The target is an adaptor protein from Eubacteriales.

Target sequence: MTIQPIGSASVALYITPADLKEHGLTPAGLTLERALAITQTAFHEAGITLEGSIEIEAYPDACGVLVFAHVRAPERAWFSFDELEPVVAAARDLPPPRPDAALLWWEDRWWLSLGAGEEQAIARLSEFGRCETARPHLEARLAEHGRPVWDQDALTALLSYFPV

Starting binder sequence: SIRVYVERVSDGIYELEVIPDDELNTVTVRMRNKDGNSLELTFDVSSDAEVYVSVDDDNNLVITVDGKRITVTLRPGGFRLLLN

Co-folded model of the target and the binder:
Amino acid sequence: MTIQPIGSASVALYITPADLKEHGLTPAGLTLERALAITQTAFHEAGITLEGSIEIEAYPDACGVLVFAHVRAPERAWFSFDELEPVVAAARDLPPPRPDAALLWWEDRWWLSLGAGEEQAIARLSEFGRCETARPHLEARLAEHGRPVWDQDALTALLSYFPV
Amino acid sequence: SIRVYVERVSDGIYELEVIPDDELNTVTVRMRNKDGNSLELTFDVSSDAEVYVSVDDDNNLVITVDGKRITVTLRPGGFRLLLN
């Protein structure tokens, strides 16, 4: 198996029939779990950290499978809180303009998300709540089961009820 | 046993087959779109998995199973997977 890093979060693989057989795969019958396992091994060998979603492009041909794999950085940072009061405290701590945020209720916890690029806010929020961004399948579970409180501007909305 | 629910399928798909195998605990998906692009994908599931399959308005195959979401986009000569 040939592994070529093509960036800090990306690899290109060419997977031969021998490699496929070793992993129990055929070009026409690629299983998701085996494709994921091969890709994870490739990222590990390339020294690439797996944080976020994995995007795989696969191009089978007669001689093997050309694979491009990308770790997509999380688009959202996620925090959970046992109580609402720490969320209010975090909102008060952040200087205006506050980042666009969403607030949900799920499994007796408050869940706050904001854009992953909001580095200062993320650093400050880490002092008030538990960072959950790396938790696998979190966004899918919250989308399926969570009760949205505010889909946007949640910090600003929260402070309208709990002014500084 | 594995249970399969095929929900909304957009007009861009000619063929969609979803084949559970209760002995192997796998699901095989075969799909072909109107452009003639096709795929066959097999994945492992839990023994009592509930598998939801749909095709969205952008002609992406969306599979939800065992708390995971897999989005598949057909490409000429290949496919793209997004694994969440």
């Amino acid at each position: 198996m040939t592994i070529q890093p093509i960036g800090s979060a990306s690899v290109a693989l060419y997977i031969t029939p021998a490699d496929l057989k070793e992993h129990g795969l055929t070009p026409a019958g690629l299983t998701l779990e085996r494709a994921l396992a091969i890709t994870q091994t490739a990222f590990h060998e390339a020294g690439i950290t797996l944080e976020g979603s994995i995007e795989i492009e696969a191009y089978p041909d007669a001689c093997g499978v050309l694979v491009f794999a990308h770790v997509r950085a999380p688009e959202r940072a996620w925090f959970s809180f046992d109580e609402l009061e720490p969320v209010v405290a975090a909102a008060r701590d952040l200087p205006p303009p506050r980042p666009d945020a969403a607030l949900l209720w799920w499994e007796d916890r408050w869940w706050l998300s904001l854009g992953a690029g909001e580095e200062q806010a993320i650093a400050r929020l880490s002092e008030f709540g538990r960072c959950e961004t790396a938790r696998p399948h979190l966004e899918a579970r919250l989308a399926e089961h969570g009760r949205p409180v505010w889909d946007q501007d949640a910090l600003t909305a929260l402070l309208s009820y709990f002014p500084v | 046993s594995i249970r399969v629910y095929v929900e909304r399928v957009s007009d861009g798909i000619y063929e969609l087959e979803v084949i559970p195998d209760d002995e192997l605990n796998t699901v095989t998906v075969r799909m072909r779109n109107k452009d003639g692009n096709s795929l066959e994908l097999t994945f492992d599931v839990s023994s009592d998995a509930e598998v939801y399959v749909s095709v969205d308005d952008d002609n992406n195959l969306v599979i939800t199973v065992d708390g995971k979401r897999i989005t598949v986009t057909l490409r000429p000569g290949g496919f793209r997977l997004l694994l969440n």

Every structure and binding effect described here comes from computation rather than measurement.

The first candidate is I70R, at a binder isoleucine that rests against the target's L32. Predicted binding after the mutation is about the same, so the starting design remains the incumbent, the design to beat. The arginine leaves L32 and forms a salt bridge with target E33. Nearby, binder D44 shifts from target E33 to T31, and binder K68 loses touch with target H137. The gains and losses may simply cancel.

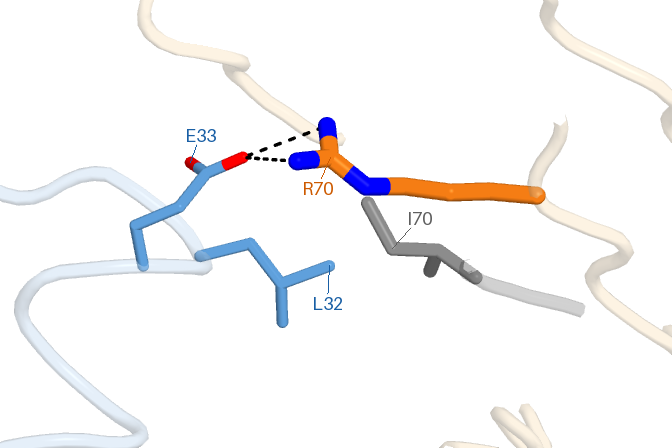
I70R beside target L32 and E33, with the old side chain in gray, the new one in orange and target residues in blue. Throughout, dashed lines are the polar contacts of just the one model drawn; the text goes by what most predictions agree on, which may be fewer bonds.

L81K changes a binder leucine whose backbone hydrogen-bonds to that of target I56. Against the incumbent, the variant is at a large predicted disadvantage. It has no reliable bound structure, so there are no new contacts to read. Side chains alternate along a strand, however, and position 81 should share a face with binder L83, which meets target leucines. A charge would probably be costly there.

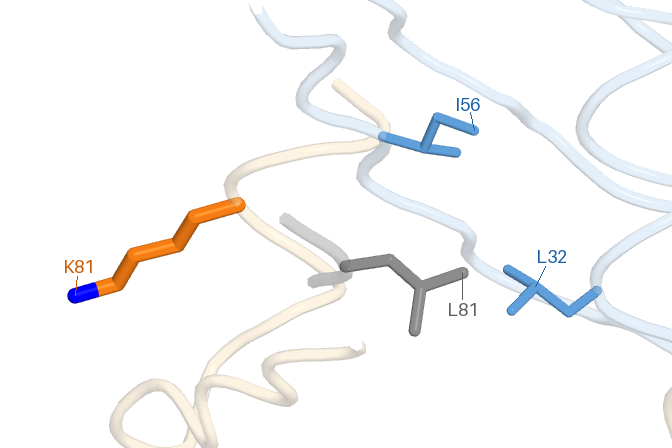
L81K laid onto the incumbent's pose, with target L32 and I56.

L81Q puts a neutral, polar side chain at the same spot opposite target I56. This mutant is expected to bind far less avidly than the incumbent, and its placement is also uncertain. Since glutamine carries no charge, the problem it shares with lysine may be the loss of leucine's oily surface.

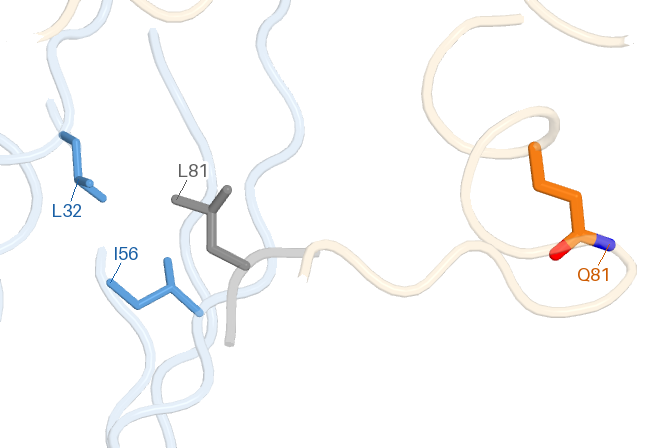
L81Q superimposed on the incumbent's pose, near target L32 and I56.

L83F/N84L alters the binder's last two residues. L83 lies against target L32 and L36 and pairs its backbone with I54, while N84 hydrogen-bonds to target S53 and has a backbone hydrogen bond with H137. The computed verdict is inconsequential. Phenylalanine keeps the old contacts and also reaches target I56, but L84 gives up the S53 bond, and binder D44 slips off target E33. Extra packing may be offsetting those losses.

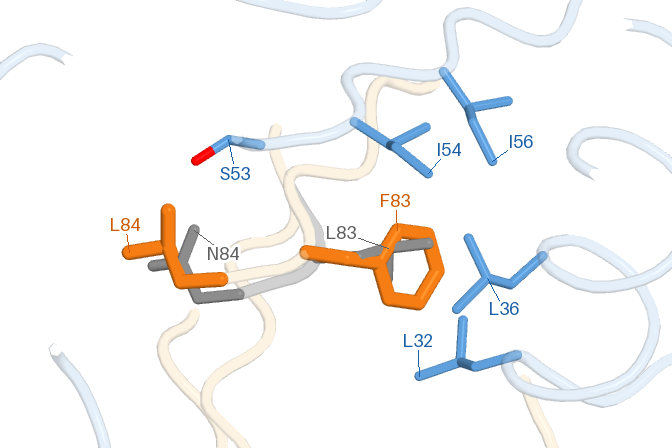
L83F/N84L among target L32, L36, S53, I54 and I56.

L81W places a bulky aromatic ring on the binder residue that pairs with target I56. Modelled binding is much weaker, and no dependable arrangement of the complex emerges. Tryptophan is largely hydrophobic, so greasiness alone seems insufficient. Together with lysine and glutamine, it suggests a site that needs something both nonpolar and close to leucine in size.

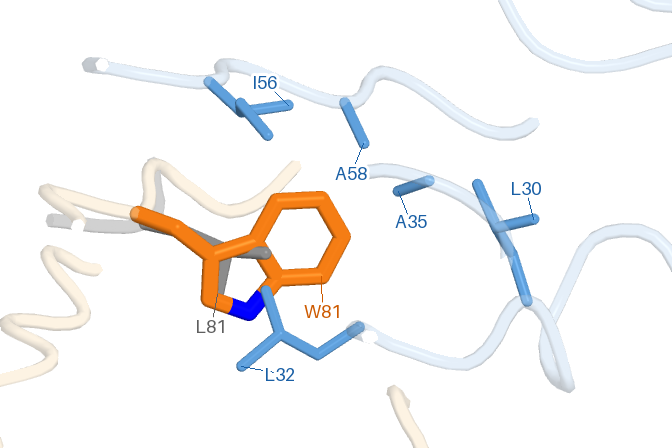
L81W with target L30, L32, A35, I56 and A58.

R80N/L83W replaces the binder arginine that lies across target E55 and E57, forming salt bridges with both, along with the leucine touching target L32 and L36. The predicted advantage goes to the incumbent. How the variant would sit is unclear. Asparagine cannot balance the glutamates' charge, and tryptophan may be too large for its site, but either mutation could be responsible.

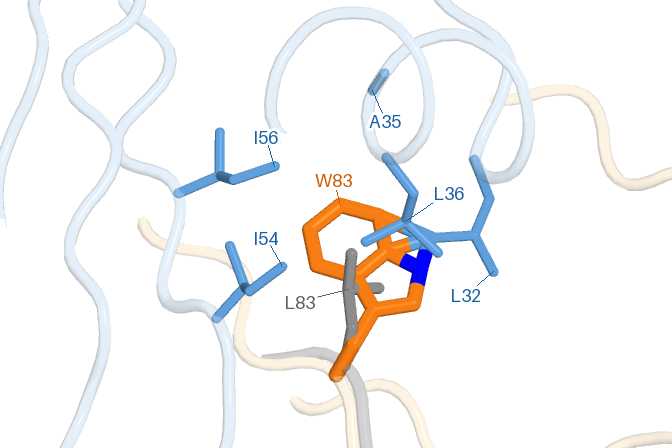
The L83W mutation of this pair, with target L32, A35, L36, I54 and I56.

E40D/F43Y shortens a binder glutamate that only grazes target A28 and adds a hydroxyl to the ring that sits on target L32. The mutant should bind about as well as the incumbent, according to the prediction. D40 finds no lasting partner, Y43 just brushes L32, and binder D44 loses its contact with target E33. Those losses cost little, which suggests that the phenylalanine contributes little to begin with.

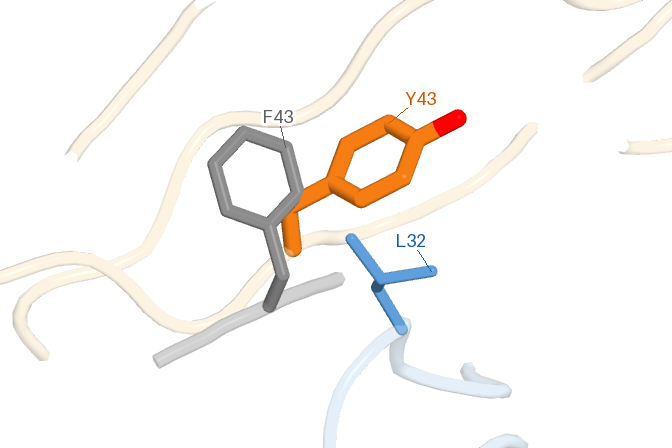
F43Y next to target L32.

R80H/N84T changes the arginine bridging target E55 and E57 and the asparagine bonded to target S53 and H137. The calculation judges the pair detrimental and leaves the bound geometry unresolved. Histidine is shorter than arginine and mostly uncharged at neutral pH, so weaker attraction to the glutamates is a plausible cause, although the threonine may share the blame.

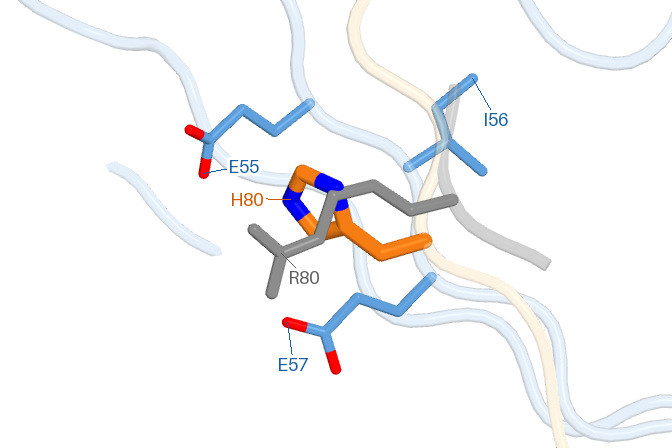
R80H alongside target E55, I56 and E57.

E40A/L82E trims the glutamate that skims target A28 and puts an acid in place of the leucine resting on target E55. Binding after these mutations is predicted to be weaker. There is no trustworthy structure to inspect, but a negative charge beside E55 would invite repulsion. The alanine's effect cannot be separated out.

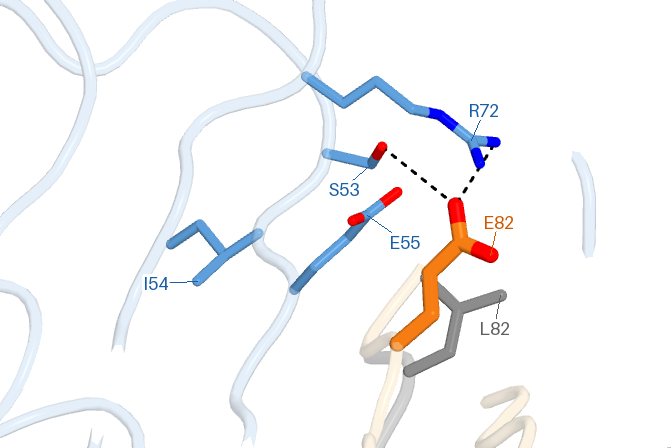
L82E with target S53, I54, E55 and R72.

F43V swaps the binder ring on target L32 for a small, branched side chain. Here the predicted advantage goes to the variant by a wide margin, and it becomes the incumbent. Valine still touches L32, and the new contacts appear elsewhere: binder E40 makes a backbone-to-backbone hydrogen bond with target L30, binder L41 settles against that same leucine, and binder R75 hydrogen-bonds to target Y59. Valine suits a strand, and removing the ring probably lets this stretch lie closer to the target. That would also explain why the similarly bulky tyrosine brings no evident benefit.

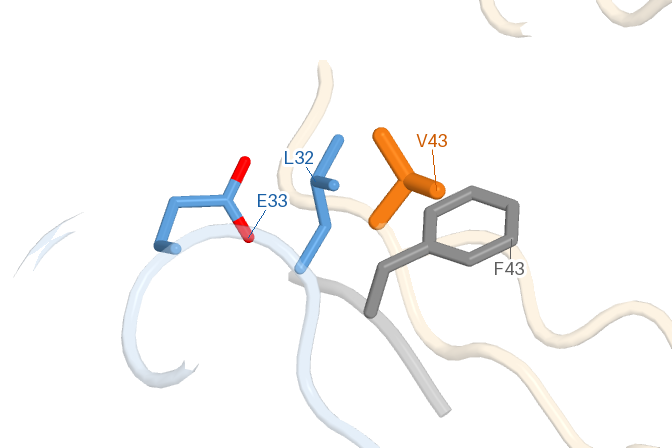
F43V beside target L32 and E33.

With V43 carried forward, K68H/N84Q changes a lysine that forms a salt bridge with target E33 and the asparagine bonded to target S53. The mutant is expected to bind much as the incumbent does and is not kept. Both old interactions disappear. In their place, H68 leans on target H137 and hydrogen-bonds to it, and Q84 has a backbone hydrogen bond with the same residue. It looks like an even exchange of polar contacts.

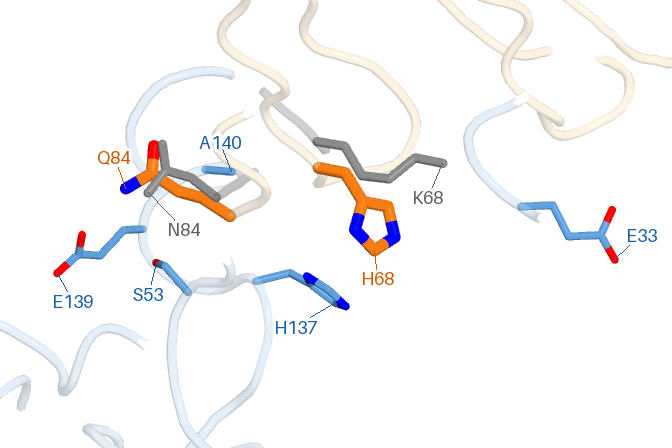
K68H/N84Q with target E33, S53, H137, E139 and A140.

R75E/L81K reverses the charge of the arginine bonded to target Y59 and puts lysine opposite target I56. The computed verdict is strongly detrimental, with no well-defined binding mode. L81K alone causes a large drop in the starting design and could account for this one, so the result says little about R75E.

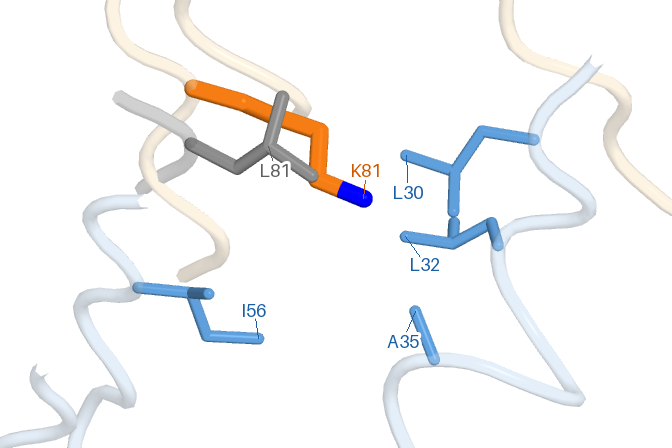
L81K from this pair laid onto the incumbent's pose, with target L30, L32, A35 and I56.

G78A adds a methyl group to a binder glycine in glancing contact with target A58, Y59 and P60. Predicted binding is far weaker, and the variant cannot be placed with confidence. Such light contacts do not explain so large an effect. There may be no room for a side chain, or the backbone may need a shape that only glycine adopts easily.

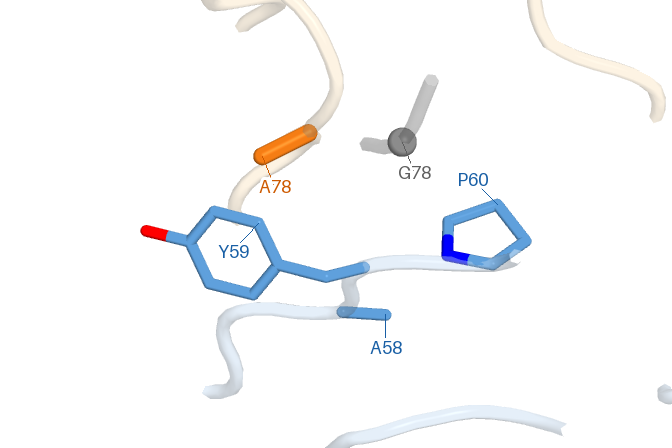
G78A near target A58, Y59 and P60.

R80Y replaces the arginine that, in this incumbent, lies along target E55 and E57 and forms a salt bridge with E55. The modelled comparison heavily favors the incumbent, and the variant's position on the target is uncertain. This time position 80 changes alone. Tyrosine offers bulk but no positive charge, supporting the idea, also consistent with the asparagine and histidine variants, that this acidic patch wants a cation.

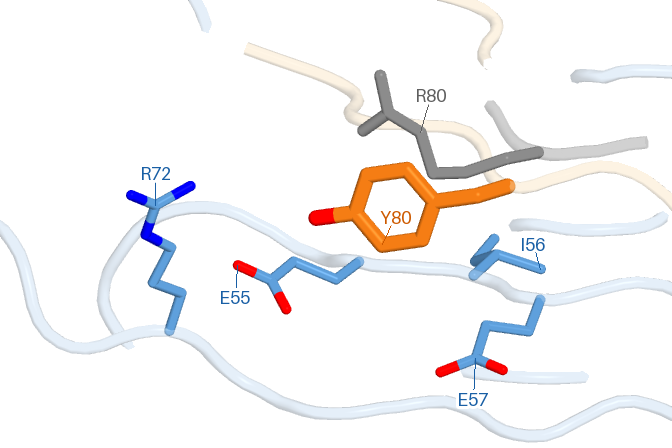
R80Y with target E55, I56, E57 and R72.

T42W enlarges a binder residue whose backbone hydrogen-bonds to those of target L30 and L32. The mutant is predicted to bind about as avidly as the incumbent, so threonine stays. Tryptophan preserves both bonds and adds packing against target G29, L30 and T31. Since the added surface brings no clear gain, the backbone probably does most of the work here.

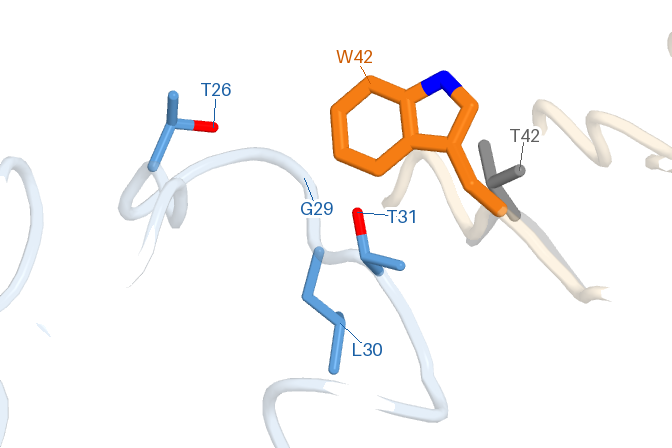
T42W beside target T26, G29, L30 and T31.

D44Y/L83I changes two separate binder strands. D44 has a backbone hydrogen bond with target E33 but also holds its negative charge against that glutamate, while L83 touches target L32 and L36 and pairs with I54. The computed verdict is beneficial, and both mutations join V43 in the new incumbent. Tyrosine keeps the backbone bond and lies against target T31 and E33 without the clash of like charges. Isoleucine retains leucine's contacts and adds target I56. Relieved repulsion and fuller packing are both plausible, but neither mutation is tested alone.

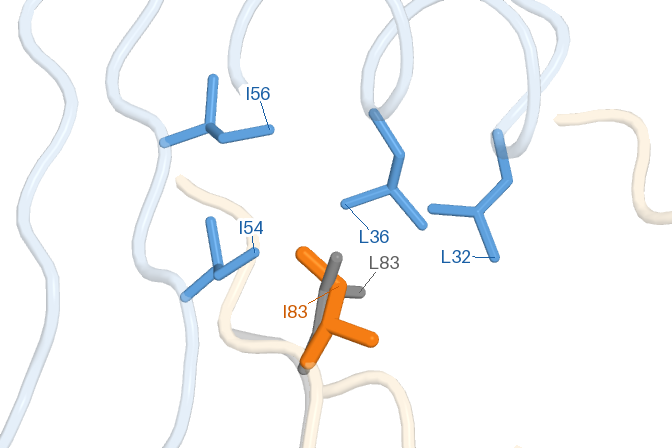
L83I among target L32, L36, I54 and I56.

V43I/N84Q adds a carbon each to the valine on target L32 and the asparagine bonded to target S53 and H137. Modelled binding is essentially unchanged, and the incumbent stands. I43 still meets L32 and binder T42 picks up target T31, while Q84 keeps the backbone bond with H137 but loses S53. Position 43 seems to accept either branched residue, and the S53 bond looks dispensable.

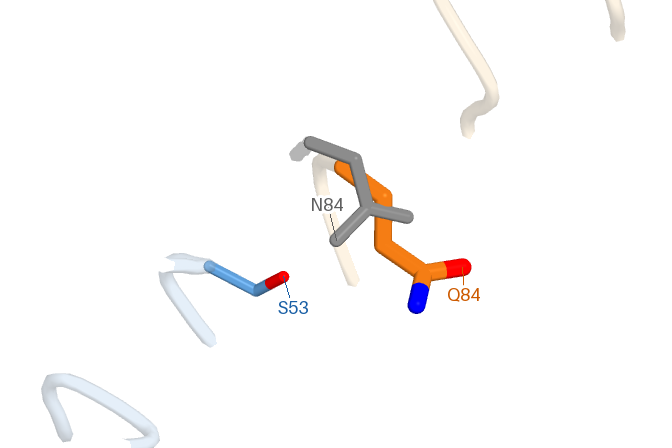
N84Q next to target S53.

I70L moves the branch point of a binder side chain that touches target L32. Against the incumbent, the prediction is a tie, and isoleucine stays. Leucine makes the same contact, presumably because the two offer similar nonpolar surfaces at a position that is not fussy about shape.

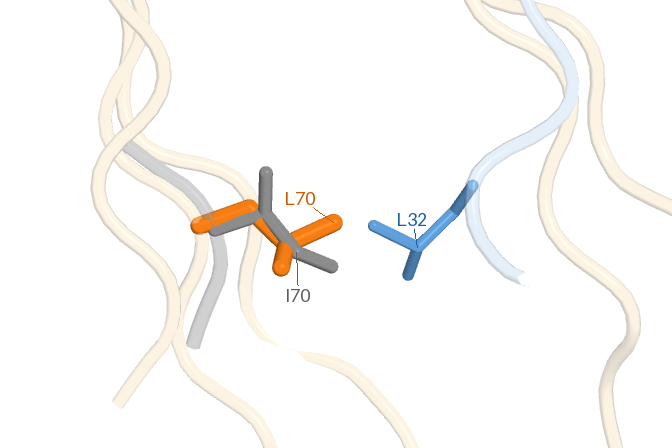
I70L against target L32.

The best design overall is F43V/D44Y/L83I, which has a confidently modelled interface and is predicted to bind far better than the start.

Final binder sequence: SIRVYVERVSDGIYELEVIPDDELNTVTVRMRNKDGNSLELTVYVSSDAEVYVSVDDDNNLVITVDGKRITVTLRPGGFRLLIN

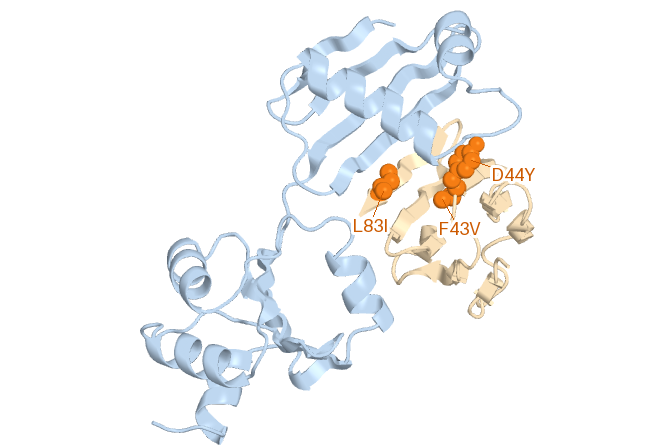
The whole final complex, with the target in pale blue, the binder in pale orange and the changed side chains V43, Y44 and I83 as orange spheres.

The predictions favor a binder that grips this target through two runs of backbone hydrogen bonds. Binder residues 40, 42 and 44 bond to target L30, L32 and E33, while binder residues 79, 81 and 83 pair with target A58, I56 and I54. Nonpolar side chains from both strands cover the target's L30, L32 and L36.

On the first strand, they favor a compact, branched residue at 43, valine or isoleucine, over an aromatic ring. Tyrosine in place of an acid at 44, beside target E33, is favored in combination with isoleucine at 83. On the second strand, they favor glycine at 78, arginine at 80 facing target E55 and E57, and leucine at 81. Binder positions 42, 68, 70 and 84 are more forgiving of the changes tried.

The clearest things to avoid are even a small side chain at 78, an uncharged replacement at 80, and a polar or oversized residue at 81. An acid at 82 and tryptophan at 83 are also suspect, though each appears only alongside another mutation.